Interviewer: The target is a MazG nucleotide pyrophosphohydrolase from Sporomusaceae, with this sequence: MQMIIKNALEQIEVLVRNLKKENNMERLLCYSAVITIINRIEDITKEERIPNYVIYKNDLLESCEKICNLEDNTGDVGQLIGKALVAIRNLKSYQCFNVDNHHI

The starting minibinder is: SSEEERFMTLFAKGLISGSPEDFEKLVKRAGYKTKAIKKGVKKVRKLAKKYIEIIIEADEDEIEDVFREFVDKAEKIARKAKEEMEEENAQ

Here is the predicted structure of the unmutated complex.
Amino acid sequence: MQMIIKNALEQIEVLVRNLKKENNMERLLCYSAVITIINRIEDITKEERIPNYVIYKNDLLESCEKICNLEDNTGDVGQLIGKALVAIRNLKSYQCFNVDNHHI
Amino acid sequence: SSEEERFMTLFAKGLISGSPEDFEKLVKRAGYKTKAIKKGVKKVRKLAKKYIEIIIEADEDEIEDVFREFVDKAEKIARKAKEEMEEENAQ
């Protein structure tokens, strides 16, 4: 996995931990930032993404959206953050990206 | 105030909305004219693109300060949009 992708996923992790903020505007800005970083990852990895990427990306974004949805708060914010962090861990796995930077 | 909180929540929904038409309906149902809110949302989206490029390349110990700067500027834009919307409604 490229160092750039790994760094981007680590920045998403920092942003997800900030979704606990009391300020709704700040939470939605965090979510907007996560979406923007995901879009950049997809621009970089267009031909390297394996089908599991979509599963874990959707898990991440659904968890973040539920945290930010003021009309549908189905659980503990901490539990939803935990789900998002698991999704990030899965995105860091080699299962999500076809790594073509073989070293010799 | 509680009215400010409702406005900020509505504004923030515009930031994450995938459907401009659905957001416009939501704004109209709240009794607001749409022009100032849509302009403010567009400005914050441009600001977000700038700050995300900085955040991706920042050191881990700088990220929270950079993000707070983004939030402060975004909230300022949202409050200006609220003032402009209130001027429209007063007419």
């Amino acid at each position: 996995m490229q160092m750039i992708i790994k760094n981007a996923l680590e920045q998403i992790e920092v942003l997800v931990r900030n979704l606990k903020k009391e300020n709704n505007m700040e939470r939605l800005l965090c979510y907007s930032a996560v979406i923007t970083i995901i879009n950049r990852i997809e621009d970089i990895t267009k031909e390297e993404r394996i089908p599991n990427y979509v599963i874990y990306k959707n898990d991440l974004l659904e968890s973040c959206e539920k945290i930010c949805n003021l009309e549908d708060n189905t659980g503990d914010v901490g539990q939803l953050i935990g789900k998002a962090l698991v999704a990030i861990r899965n995105l860091k796995s080699y299962q999500c990206f076809n790594v073509d930077n073989h070293h010799i | 105030s509680s009215e400010e909180e409702r406005f900020m929540t509505l504004f923030a929904k515009g930031l994450i909305s995938g459907s401009p038409e659905d957001f416009e309906k939501l704004v109209k149902r709240a009794g607001y004219k749409t022009k100032a809110i849509k302009k403010g949302v567009k400005k914050v989206r441009k600001l977000a693109k700038k700050y995300i490029e900085i955040i991706i390349e920042a050191d881990e110990d700088e990220i929270e300060d950079v993000f707070r700067e983004f939030v402060d500027k975004a909230e300022k834009i949202a409050r200006k949009a609220k003032e402009e919307m209130e001027e429209e409604n007063a007419q």

Where do they meet?

Designer: On a mostly helical surface of the target that mixes nonpolar and charged side chains. All structures and binding changes here are computed predictions, not observations.

Interviewer: The first round is F70L. What happens?

Designer: The binder's F70, in helix 4, rests against target L29. Leucine is predicted to strengthen binding greatly and is carried forward. It only grazes L29, but binder R68 gains a salt bridge to target E26, binder I63 reaches target L15, and binder A74 shifts from target L29 to M25. Removing the bulky ring may let the helix settle better.

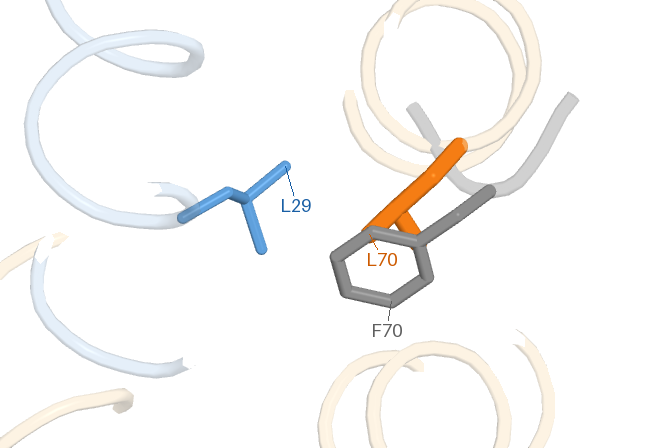
F70L beside target L29, with the old side chain gray, the new one orange and target residues blue. In every panel, a dashed line is a polar contact in that particular model; only those that persist from model to model count as bonds in the text.

Interviewer: What about A12I+I56K?

Designer: A12, in helix 1, touches target L28. I56, in helix 3, meets target Q11 and R40, with a backbone hydrogen bond to Q11. The pair is predicted to weaken binding severely, and no reliable pose emerges. Lysine may repel R40, or isoleucine may crowd L28.

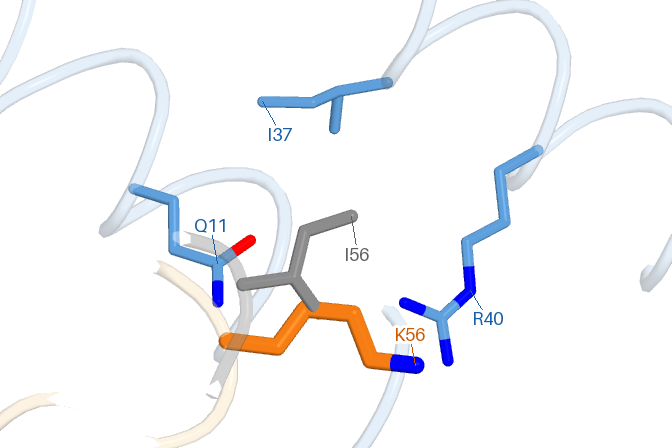
I56K with target Q11, I37 and R40.

Interviewer: And F11V+A78L?

Designer: F11, in helix 1, lies against target M25, which A78, in helix 4, just brushes. These replacements are predicted to weaken binding. L78 reaches M25, but V11 has no stable contact and binder A74 loses M25 too. The added leucine apparently cannot make up for the lost packing.

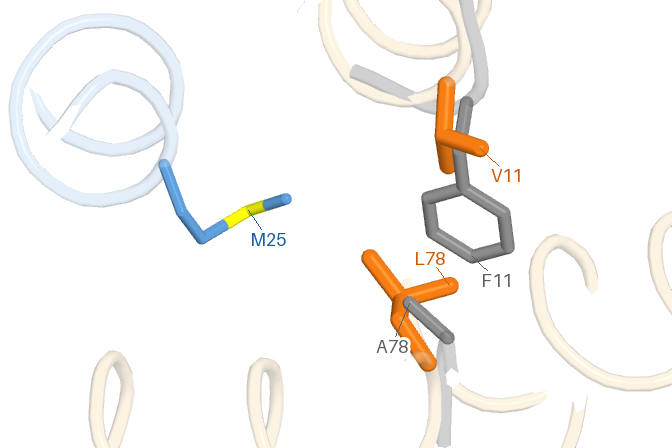
F11V+A78L around target M25.

Interviewer: How does T9M+V71R fare?

Designer: T9, in helix 1, touches the target's L70, while V71, in helix 4, meets target M25, E26 and L29. Much weaker binding is predicted. M9 moves to target N24, and R71 forms a salt bridge with E26 but loses M25. Contacts with target L15, N18 and E71 also disappear, so the new bridge may not repay the disruption.

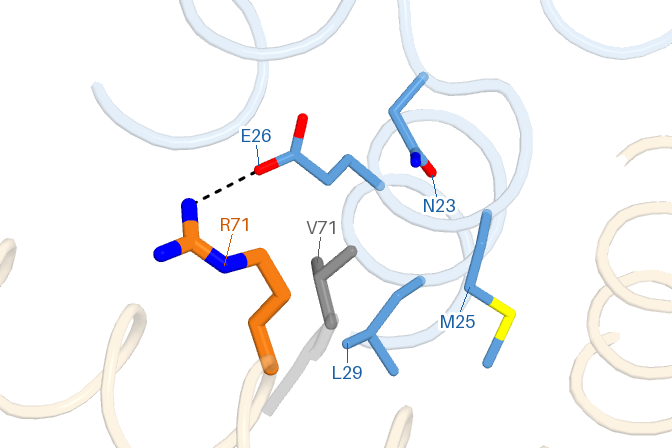
V71R with target N23, M25, E26 and L29.

Interviewer: What does E53F+V71K do?

Designer: E53, in helix 3, forms a salt bridge with target R40, and V71 again sits against target M25, E26 and L29. This is predicted to weaken binding sharply, leaving no dependable pose. Losing the bridge or burying a lysine could each be responsible.

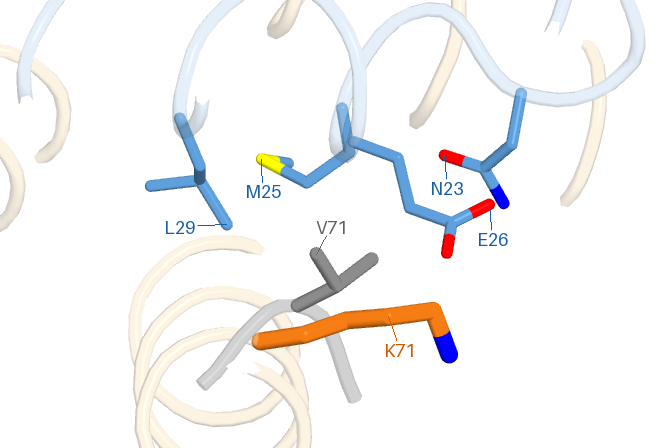
V71K with target N23, M25, E26 and L29.

Interviewer: And K13L+I16T, in helix 1?

Designer: K13 forms a salt bridge with target E71, and I16 touches target Y31. Predicted binding is essentially unchanged, so the best design so far still has only F70L. L13 has no lasting contact, T16 skims target L28, and binder E60 picks up target V14. The old contacts may contribute little.

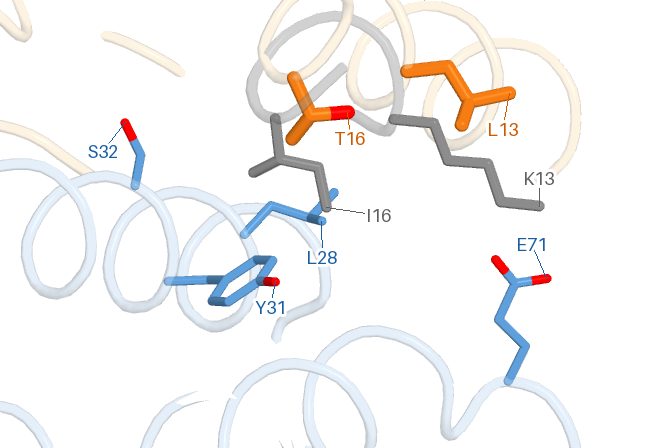
K13L+I16T with target L28, Y31, S32 and E71.

Interviewer: What about I16L+I63V?

Designer: I16 touches target Y31, and I63, in helix 4, meets target Q11, V14 and L15. The pair is predicted to strengthen binding, and both are kept. L16 spans target L28, Y31 and S32, while V63 retains its partners. Binder K13 loses its salt bridge, but binder I55 and A58 gain backbone hydrogen bonds to target Q11. Valine may allow a closer approach, though leucine's wider reach could matter as much.

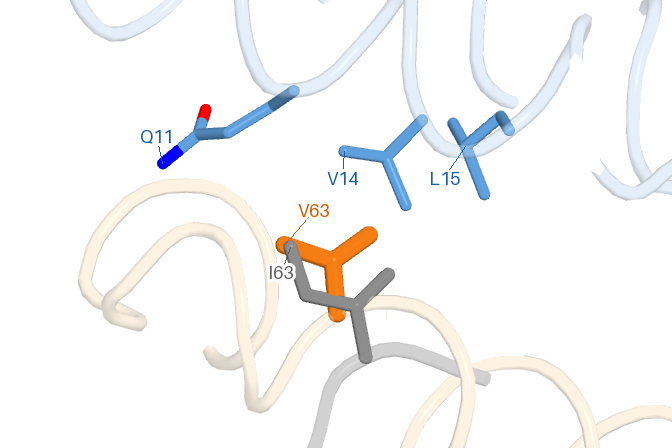
I63V with target Q11, V14 and L15.

Interviewer: How about A58V?

Designer: A58 sits in a binder loop, its backbone hydrogen-bonded to target Q11. Valine is predicted to leave binding about the same and is not kept. The bond persists, as suits a contact that does not use the side chain.

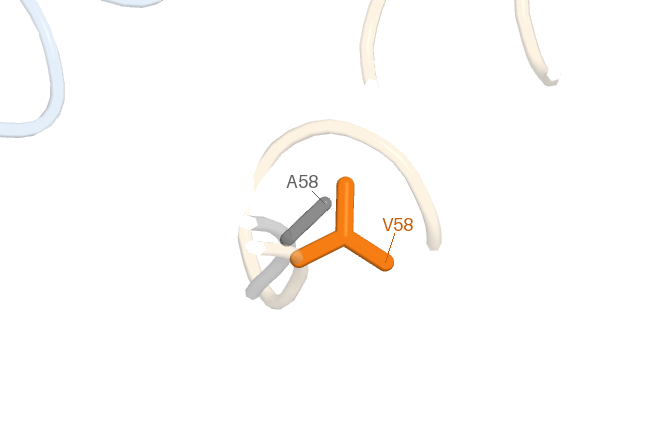
A58V, with no target residue near enough to draw.

Interviewer: And A74I?

Designer: A74, in helix 4, touches target M25. Isoleucine is predicted to weaken binding. It reaches both M25 and L29, and contacts appear elsewhere with target E10 and N18. However, binder F11 loses M25 and binder I56 loses its hydrogen bond to target Q11. The extra bulk probably displaces useful contacts.

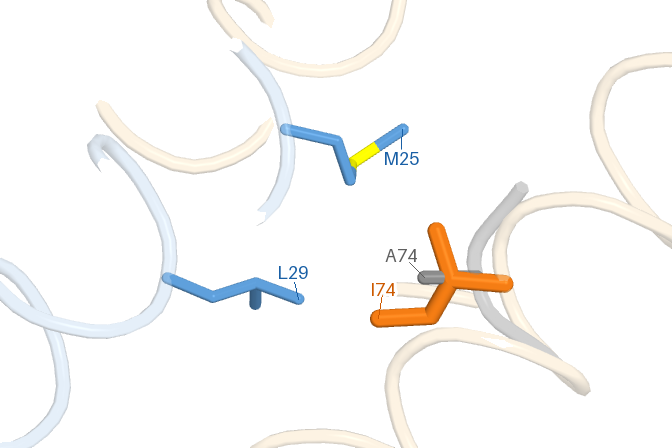
A74I with target M25 and L29.

Interviewer: What comes of A12T+I56M?

Designer: A12 touches target L28, while I56 now lies against target I37 and R40 and hydrogen-bonds to Q11. Together they are predicted to strengthen binding, and they join the best design so far. T12 meets target N24 and M25, M56 adds target T36 to the existing contacts, and binder L15 takes up target L28. Flexible methionine may fit this surface better, but the credit cannot be divided.

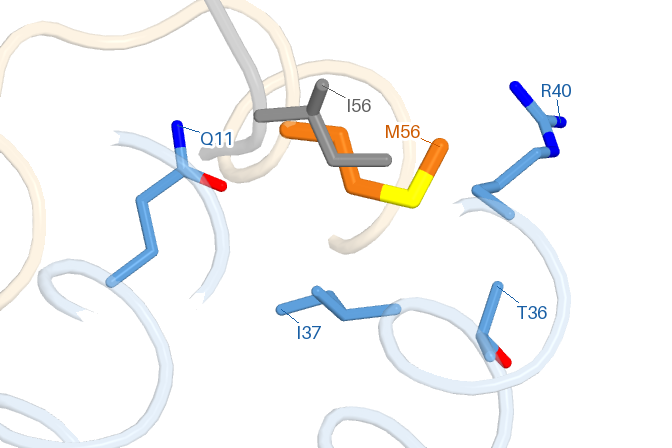
I56M with target Q11, T36, I37 and R40.

Interviewer: What about V44P+L70V?

Designer: V44, in helix 3, hardly reaches target M25, and binder L70 rests on target L29. A large loss of binding is predicted, with no trustworthy pose. Proline could break the helix, and valine may be too short for L29.

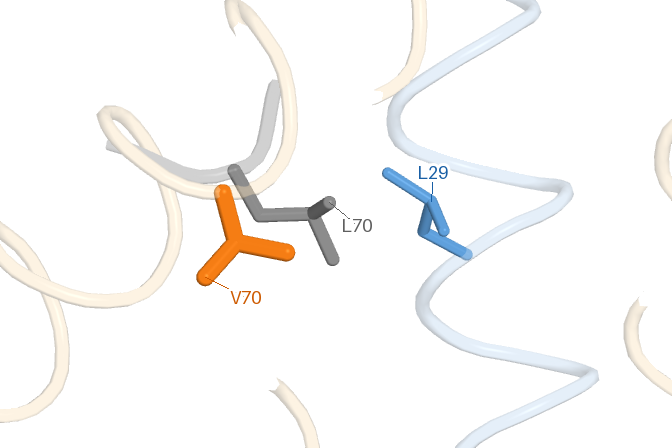
L70V beside target L29.

Interviewer: And E60Y?

Designer: E60, in helix 4, touches target E10 and V14, putting two negative charges close together. Predicted binding holds level, and tyrosine is not adopted. Y60 keeps only V14, while binder K13 regains its bridge to target E71. The repulsion may cost little.

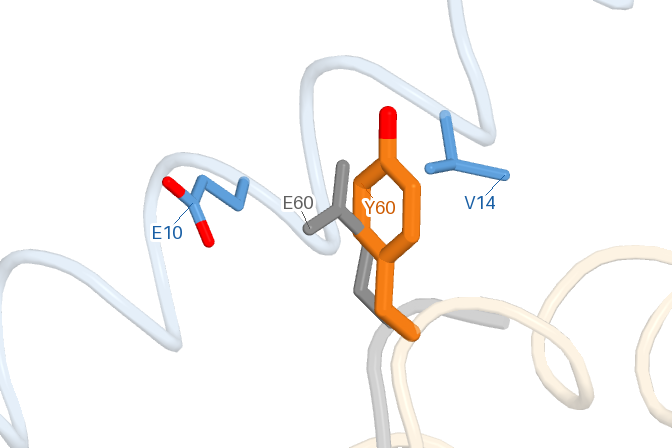
E60Y with target E10 and V14.

Interviewer: What does V63N do?

Designer: V63 nestles against target Q11, V14 and L15. Asparagine is predicted to weaken binding greatly. It makes hydrogen bonds to Q11, including its backbone, and keeps V14, but loses L15. Binder M56 also loses its bond to Q11. New hydrogen bonds seem a poor trade for nonpolar packing here.

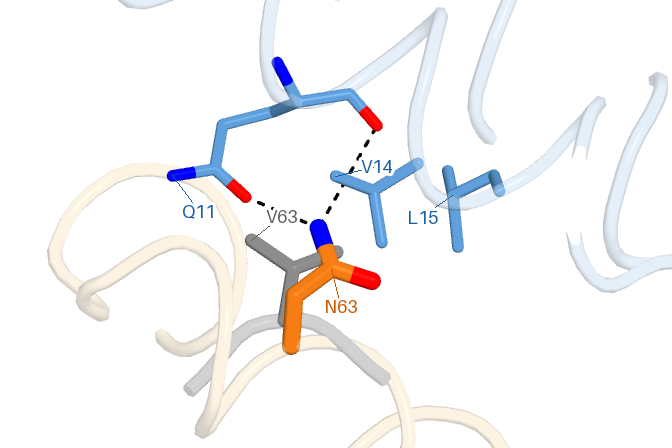
V63N with target Q11, V14 and L15.

Interviewer: How does L15M fare?

Designer: The binder's L15, in helix 1, touches target M25 and L28. Binding is expected to stay much the same, and leucine remains. Methionine keeps only L28, suggesting that the M25 contact from this position is dispensable.

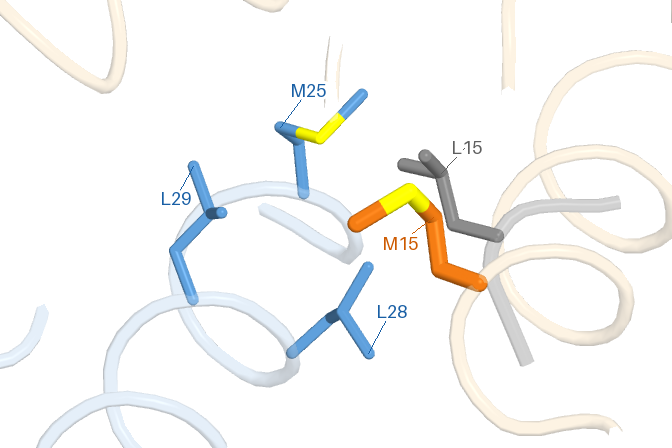
L15M with target M25, L28 and L29.

Interviewer: And L16Y+E57L?

Designer: L16 now touches target L28 and C68, while E57, in helix 3, grazes target Q11. No real change in binding is predicted, and neither is kept. Y16 meets target L28 and Y31 and hydrogen-bonds to E65, L57 still only grazes Q11, and binder T9 and T12 reach the target's L70. The contacts don't explain why nothing is gained.

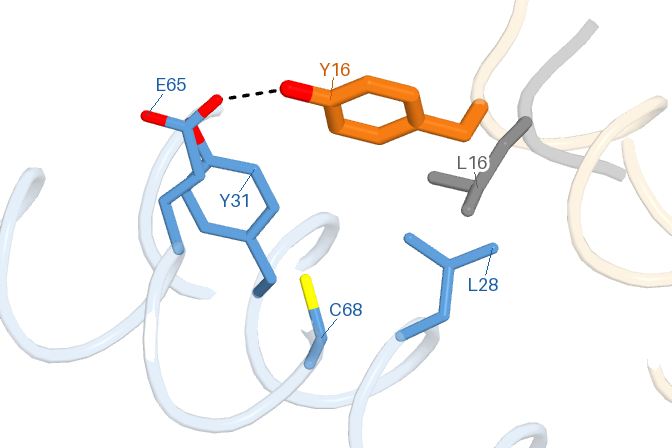
L16Y with target L28, Y31, E65 and C68.

Interviewer: What about E60F+L70D?

Designer: E60 lies against target E10 and V14, and binder L70 against target L29. The combination is predicted to weaken binding drastically and yields no credible pose. Since position 60 tolerates tyrosine, the likelier cause is a charged aspartate facing nonpolar L29.

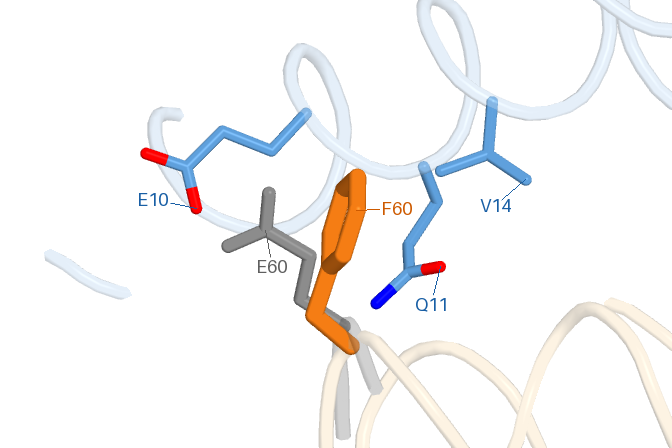
E60F with target E10, Q11 and V14.

Interviewer: And E64K+R68Q, in helix 4?

Designer: E64 touches target N18, and R68 forms a salt bridge with target E26 while lying near the like-charged target K20. Predicted binding is about the same, so neither is carried forward. K64 still touches N18, and Q68 has no consistent partner. Losing an attraction and a repulsion together may cancel out.

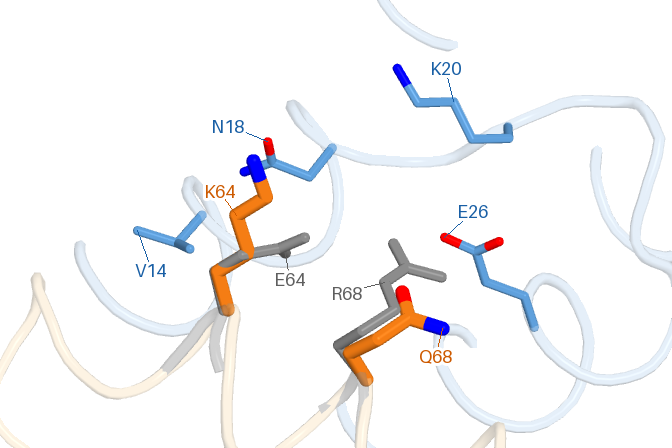
E64K+R68Q with target V14, N18, K20 and E26.

Interviewer: Which design is best overall?

Designer: The one carrying A12T+I16L+I56M+I63V+F70L. It is predicted to bind far more strongly than the start, with a confidently modelled interface. Its sequence is: SSEEERFMTLFTKGLLSGSPEDFEKLVKRAGYKTKAIKKGVKKVRKLAKKYIEIIMEADEDEVEDVFRELVDKAEKIARKAKEEMEEENAQ

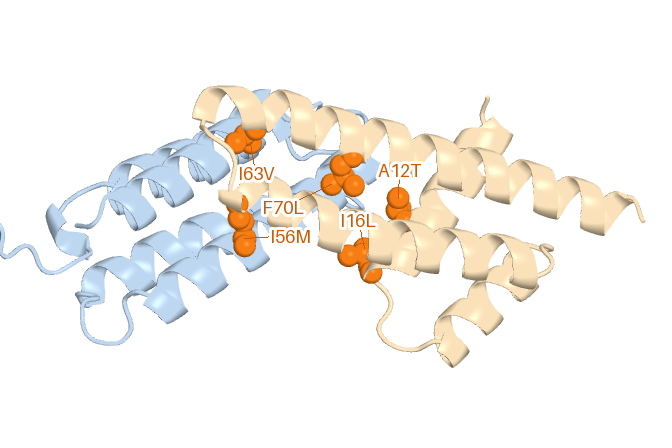
The final complex, with the target pale blue, the binder pale orange and side chains that differ from the start as orange spheres.

Interviewer: What does this target want from a binder?

Designer: The predictions favor nonpolar side chains of fitting size along helix 4. Binder V63 meets target Q11, V14 and L15, binder F67, L70 and V71 gather around target L29, and a small A74 faces target M25. Leucine at 70 is the only gain traced to a single replacement, and F67 is never varied.

On helix 3, they favor M56 across target T36, I37 and R40, with binder I52 alongside and backbone hydrogen bonds from binder 55, 56 and 58 to target Q11. On helix 1, F11 and T12 cover target M25, and L15 and L16 cover target L28. Support for T12, L16 and M56 comes only from paired replacements.

Binder positions 13, 15, 16, 57, 58, 60, 64 and 68 appear to allow some variety. The predictions argue against polar asparagine at 63 and bulk at 74. Less directly, they disfavor charges at 56, 70 or 71, losing the ring at 11, and proline within helix 3.